# Side-chain swaps in a minibinder against a pyridoxamine 5'-phosphate oxidase domain protein

The target was a bacterial pyridoxamine 5'-phosphate oxidase N-terminal domain-containing protein.

Target sequence: MRKRDELLHPGERTAQERFAGPDAWPEAALNQMFRERINAPIAEFLEARPFFFIASADADGNCDASFRSTEPDPEGRPQPAVRVLDERTLVFPDFSGNNLFNSLGNLLVNPRIGMLFIDFENALRVRVNGAAEVVEDPGAYSDTWPTAQRFVRVTPEQVFGNCSKRIPRLVPAEARQIKEETP

Starting binder, 65 residues in three helices: MTDDEEIVDAFVQEFVDASEPDRGLSFEAWLASVQRRLRIYHALFFEESQRPILEEMLRQADRRL

Folding the sequences together gives this model.
């Protein structure tokens, strides 16, 4: 059983003490919440997301937040936004873009990534924090992403989720049908 | 309180808070949506051995009937 000091960094401990007080999370719940590996239900959840968000920072802590999604292959077939290779590895593609490379440039100098996956229909979210490597060979995962220019390979260190009443309930636009009016 | 009960209790309050009744749904439709979300939530975050404890705590927390 990991101790609170192993589960939370000093800032997190200070914030819980200062702002939650008696409502701070008990150690046993933190141990179950903070996983170090991706289990099968979490892998299914992550791979079902059509998009997700990432956070990165340069060596001085200057942050970037980025939206990540996918595109069809040249035959019009779906490509996944993310793939879980095993309990310690996930990969996502980098497609052609505006050539600013804000997030990837951060990862090249500070290989730390935060990831946020939201299920808006069920008000659930999963976060994956860990180490990231930019994989420059476009052939490395070309069976999955024939149009990707490069990839990001993530080694999870902290995987956890929760639900929240504050997550809005959203549906895909094509699922939002025009309702018939009854006179 | 056992370790499993303490763990489930810590999570159940967040789930109950996130499960506010939707005024646009009938009670039956709302209950079905809660049960669907509960199945997903449990699969992601709980051990299977904790399911009976979670279900009992949620049943006791639902006093709106």

The target's site combined helical residues (A28, A29, Q32, M33, P41, I42, E44, F45), largely nonpolar strands (L124, V126, V159 through C163) and surrounding loops (including W25, P26, R35, N39, N122, K165 and R169). The binder met it mainly with helices 1 and 2. All structures and binding outcomes here were computed, and none was measured.

## A43P

Applied to the starting design, A43P was predicted to strongly disfavor binding. Binder A43, in helix 2, had only grazed target P41, and the mutant could not be placed reliably. Proline lacks a backbone amide hydrogen, so it probably disturbed this interface helix.

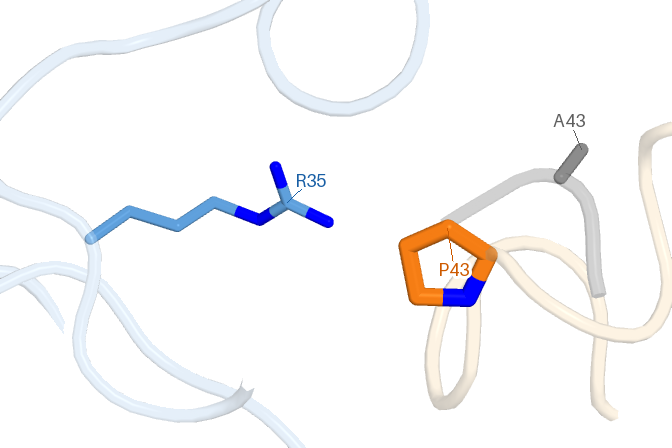
A43P laid onto the earlier design's pose near target R35, with the old side chain gray, the new one orange and target residues blue. In every panel, a dashed line is a polar contact in that particular model; the description keeps to bonds found in a majority of the models.

## F45Y

The F45Y mutant was predicted to bind more weakly than the starting design. Binder F45, in helix 2, had rested against target G161 and N162 and made a backbone hydrogen bond to Q32. The mutant's pose was uncertain, but the site may have had no room or partner for the added hydroxyl.

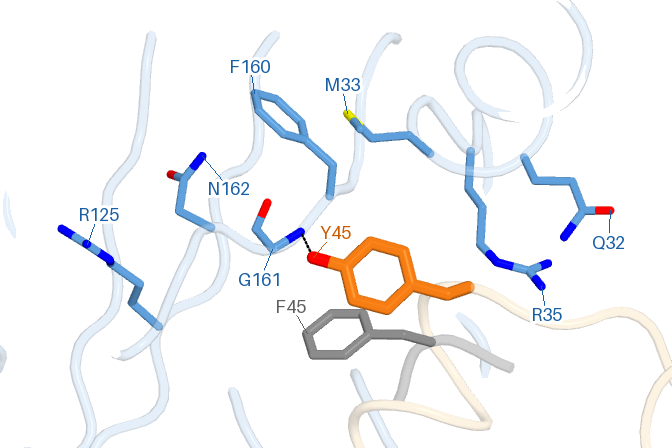
F45Y among target Q32, M33, R35, F160, G161 and N162.

## I7L

Following I7L, the modelled complex showed improved binding. In helix 1, leucine covered the same target residues as isoleucine: A28, A29 and Q32. Binder D3, F11 and R37 gained contacts with target A28, Q32 and C163, respectively, while binder A18 left C163. Leucine suits a helix better than beta-branched isoleucine and may have seated this one better. The mutant became the best design so far.

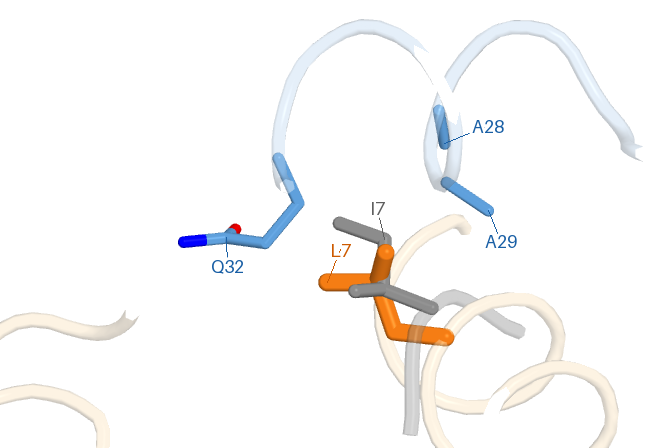
I7L against target A28, A29 and Q32.

## V16W

Predicted affinity for V16W was compromised relative to the best design so far. Neither residue held a lasting target contact from this helix 1 position, but binder D3, E6 and A10 lost their respective contacts with target A28, P26 and W25. The bulky indole may have shifted the helix.

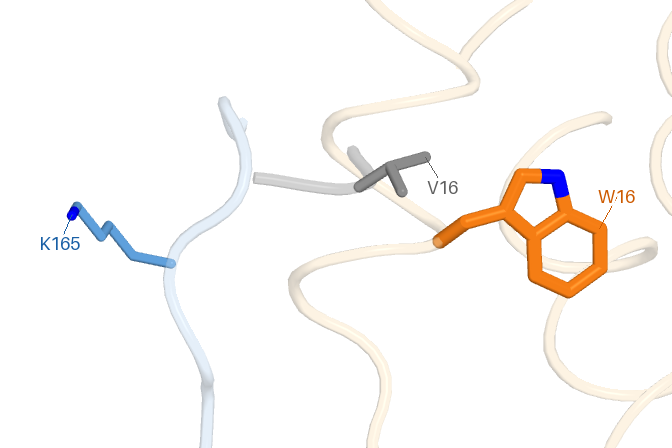
V16W near target K165.

## L7I/Y41M

L7I/Y41M was computed to be unfavorable for binding. Isoleucine kept leucine's target neighbors. In helix 2, binder Y41 had lain against target G161 and hydrogen-bonded to its backbone, whereas methionine found no stable partner. Binder D3 also lost target A28, and binder F11 lost A29 and Q32. Removing the tyrosine plausibly hurt, although the swaps were not separated.

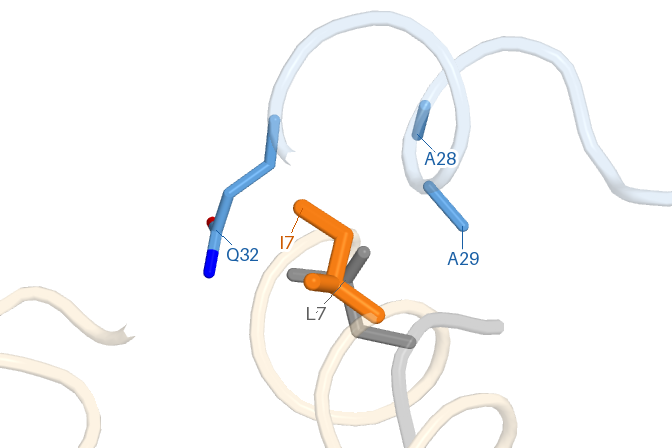
The L7I swap of this pair beside target A28, A29 and Q32.

## R36D

In the presence of R36D, predicted binding appeared greatly diminished. Binder R36, in helix 2, had hydrogen-bonded to target N122, and the mutant gave no dependable pose. Aspartate is much shorter and oppositely charged, so it probably could not replace that interaction.

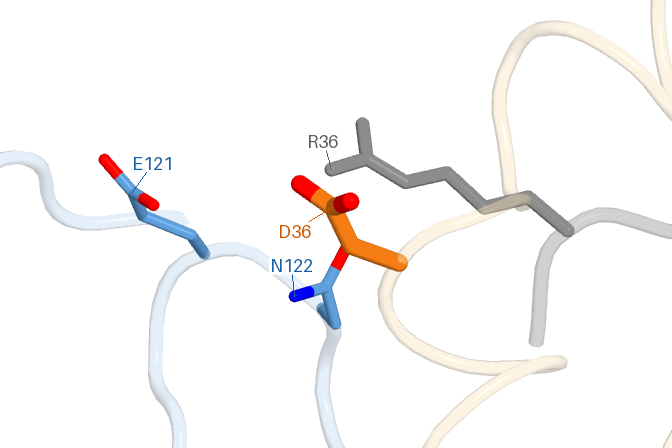
R36D laid onto the earlier design's pose near target E121 and N122.

## L44M

Applied to the best design so far, L44M favored modelled binding and was carried forward. Binder L44, in helix 2, had sat against target P41, I42 and F45, with a backbone hydrogen bond to N39. Methionine kept these, reached target V126 and added a backbone hydrogen bond to R35. Its longer, flexible chain seemed to extend further into this hydrophobic patch.

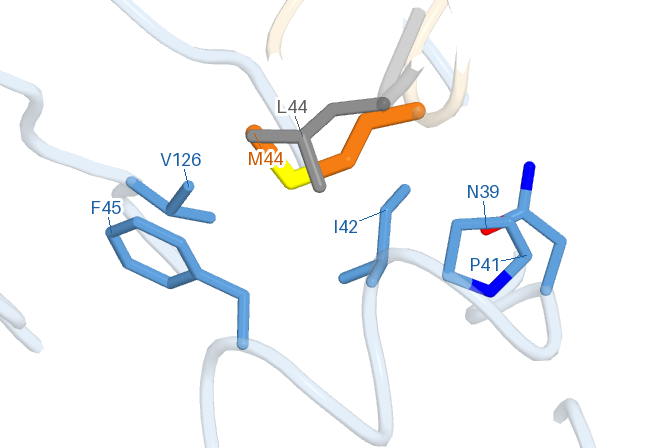
L44M among target N39, P41, I42, F45 and V126.

## L7I in the M44 background

Against the best design so far, the L7I mutant was predicted to bind far more weakly. Isoleucine still met target A28, A29 and Q32. However, binder D3 lost target A28, binder F11 lost Q32, and binder M44 lost its backbone bond to R35. The first two losses reversed gains seen with I7L, suggesting that side-chain shape here acted through neighboring residues.

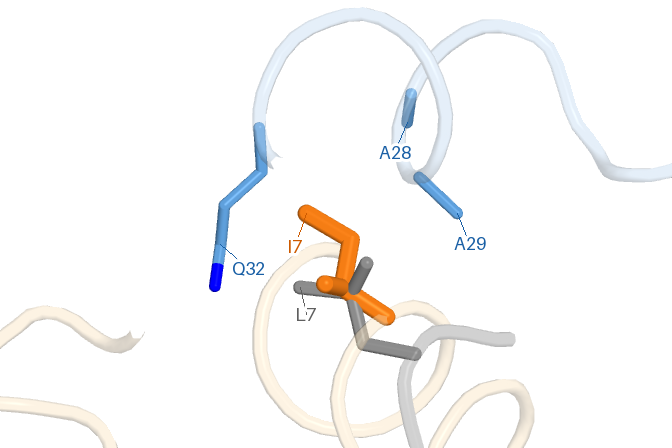
L7I facing target A28, A29 and Q32.

## R36Y

Following R36Y, the complex showed severely impaired predicted binding. The swap removed the arginine that bonded to target N122, and no trustworthy pose emerged. An aromatic ring thus fared as poorly as aspartate, pointing to a need for arginine's flexible reach, charge or hydrogen-bond donors.

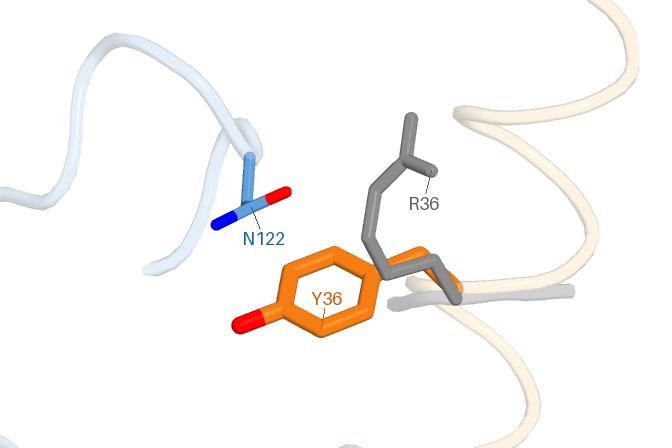
R36Y laid onto the earlier design's pose beside target N122.

## E6Q/L7I/E14M

Expected affinity for E6Q/L7I/E14M, all in helix 1, was heavily compromised. Binder E6 had skimmed target P26 and A28, and glutamine skimmed only P26. Position 7 kept its partners. Binder M14 retained target W25 and added N162, but lacked glutamate's hydrogen bond to the C163 backbone. Binder F11 and F46 both lost target Q32. L7I alone had been very costly in this background, so the other swaps could not be blamed.

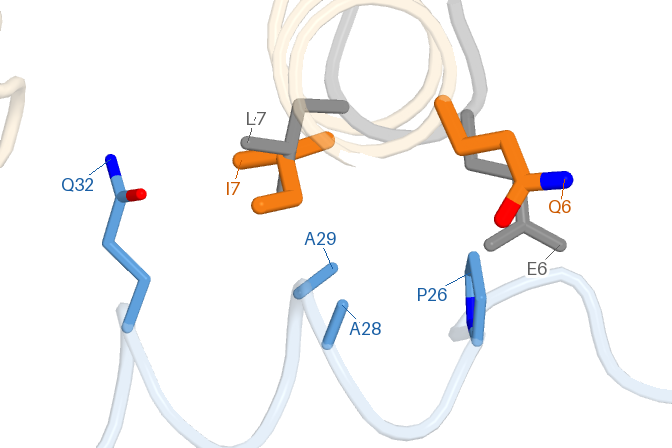
L7I and E6Q near target P26, A28, A29 and Q32.

## A43R

A43R was predicted to be favorable for binding and was kept. Alanine had only brushed target N39 and P41, whereas arginine lay against P41 and formed a salt bridge with target E44. Its long aliphatic stem and charged tip apparently suited that pair, outweighing the loss of backbone bonds from binder M44 and F45 to target R35.

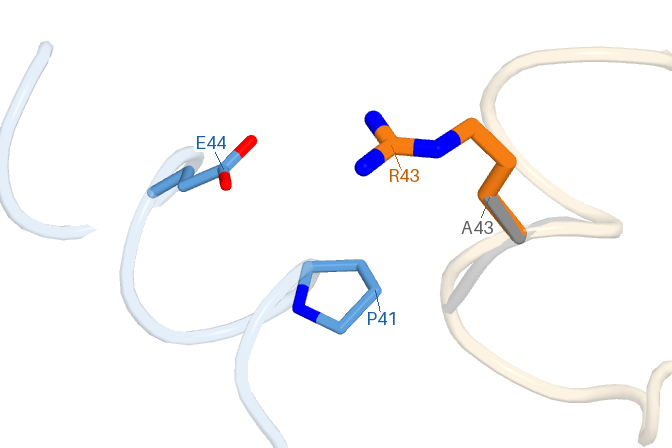
A43R with target P41 and E44.

## Q60E/D62E

With Q60E/D62E present, modelled binding appeared enhanced, and both swaps were retained. Neither helix 3 position engaged the target consistently, before or after. Elsewhere, binder A18 gained contacts with target C163 and S164 and a backbone-to-backbone bond with K165, while binder R37 lost target A123. Helix stability or overall charge may have contributed, but no direct contact explained the gain.

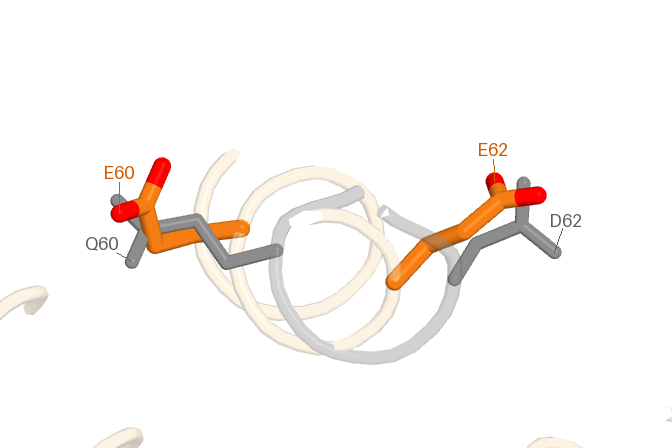
Q60E and D62E, with no target residue close enough to draw.

## L7I/E14M/W30R

Applied to the best design so far, L7I/E14M/W30R strongly disfavored predicted binding. Binder L7 had covered target A28, A29 and Q32, and binder E14 had touched W25. Binder W30, in helix 2, had no regular target partner. The mutant could not be positioned with confidence, leaving the cause unresolved.

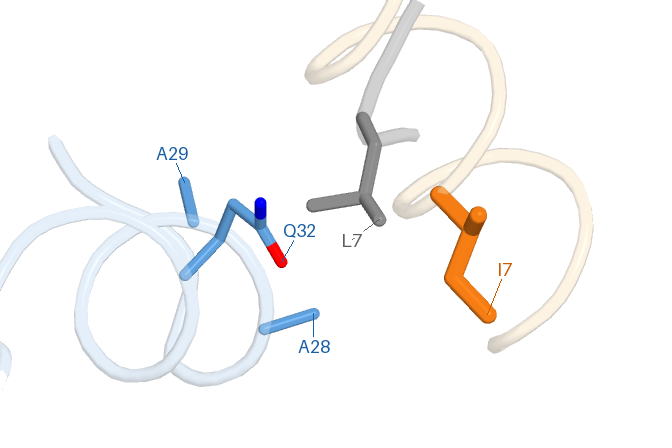
The L7I swap of this mutant with target A28, A29 and Q32.

## L7I in the R43/E60/E62 background

This time, the L7I mutant and the best design so far were predicted to bind about equally. Isoleucine kept target A28 but lost A29 and Q32, and binder A10 lost target P26. These contacts did not explain the tolerance, which suggested that isoleucine's cost depended on the surrounding sequence. Leucine stayed.

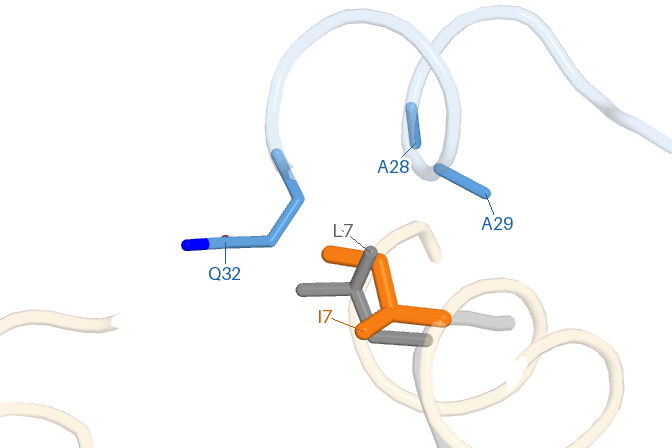
L7I alongside target A28, A29 and Q32.

## E14K

After E14K, the modelled complex showed essentially unchanged binding, and the swap was not adopted. Lysine leaned on target W25 as glutamate had, although binder A10 lost target W25 and P26, and binder F11 lost W25. Tolerance of the charge reversal suggested that the aliphatic stem mattered more here than the tip.

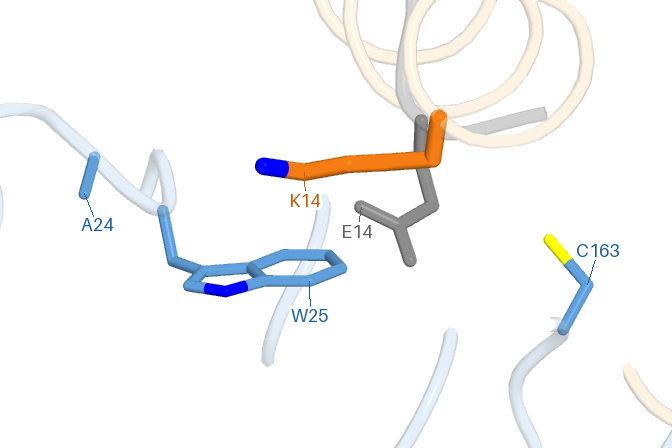
E14K near target A24, W25 and C163.

## E6A/F27H/W30R

Predicted affinity for E6A/F27H/W30R improved, and all three swaps were carried forward. Binder A6 settled against target P26, which glutamate had only grazed. Positions 27 and 30, in helix 2, remained without lasting target contacts.

Binder P21 gained target K165, binder D22 formed a salt bridge with R169, and binder R37 bonded to the N122 backbone. Meanwhile, binder A18 and E20 lost their interactions with target K165, and binder I40 left N122. No single swap could be credited, but W30R was evidently tolerated in this combination.

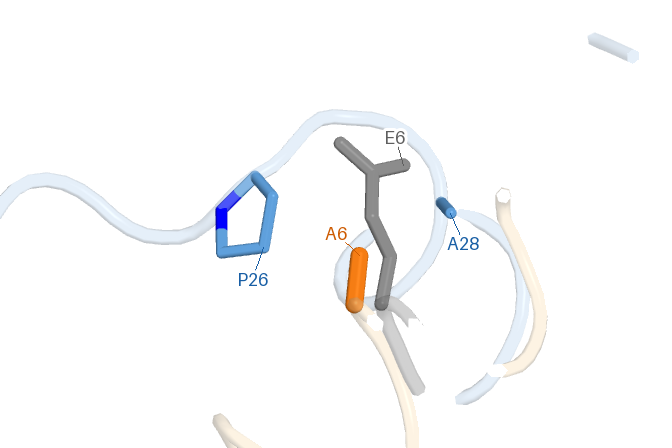
The E6A swap beside target P26 and A28.

## L7I/M44L

L7I/M44L was computed to be roughly neutral for binding and was not kept. Isoleucine lost target A29. Leucine at binder position 44 lost target V126 and the backbone bond to R35, while binder I40 regained target N122. Undoing two earlier gains together cost little here, which the contacts did not readily explain.

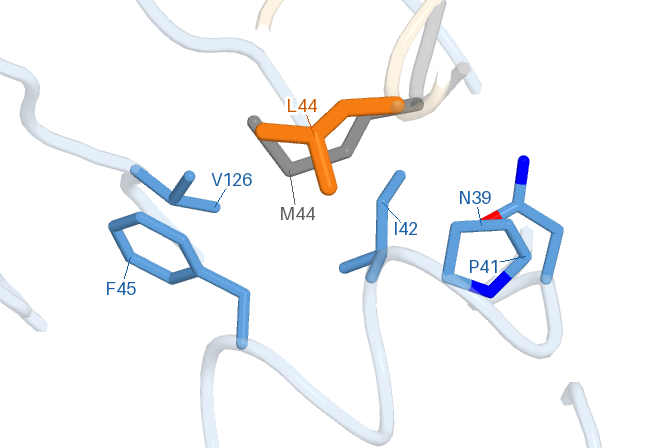
The M44L swap among target N39, P41, I42, F45 and V126.

## E6A/I7L/F27H/W30R/A43R/L44M/Q60E/D62E

The best design overall carried these eight swaps. It was predicted to bind far better than the start, with a confidently modelled interface.

Final sequence: MTDDEALVDAFVQEFVDASEPDRGLSHEARLASVQRRLRIYHRMFFEESQRPILEEMLREAERRL

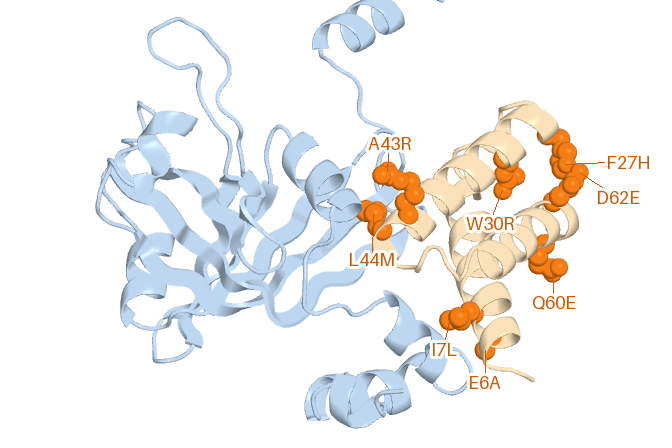
The final complex, with the target pale blue, the binder pale orange and side chains that differ from the start as orange spheres.

## What the predictions favored

On binder helix 1, the predictions favored a mostly nonpolar face. A6 and A10 met target P26, L7 and F11 together covered target W25, A28, A29, Q32 and M33, and F15 met target L124 and C163. Leucine was the safer choice at position 7, since isoleucine ranged from neutral to very costly. Position 14 accepted glutamate or lysine against target W25.

On helix 2, they favored arginine at 36 to bond with target N122, and arginine at 43 to span target P41 and E44. Position 44 suited a hydrophobic chain, with methionine reaching target V126, although its advantage may have depended on background. Phenylalanine was preferred at binder position 45. Tyrosine at 41, bonded to the target G161 backbone, seemed worth keeping but was never swapped alone.

The predictions argued against proline at binder position 43, tyrosine at 45, aspartate or tyrosine at 36, and tryptophan at 16, even though that last position made no steady contact with the target.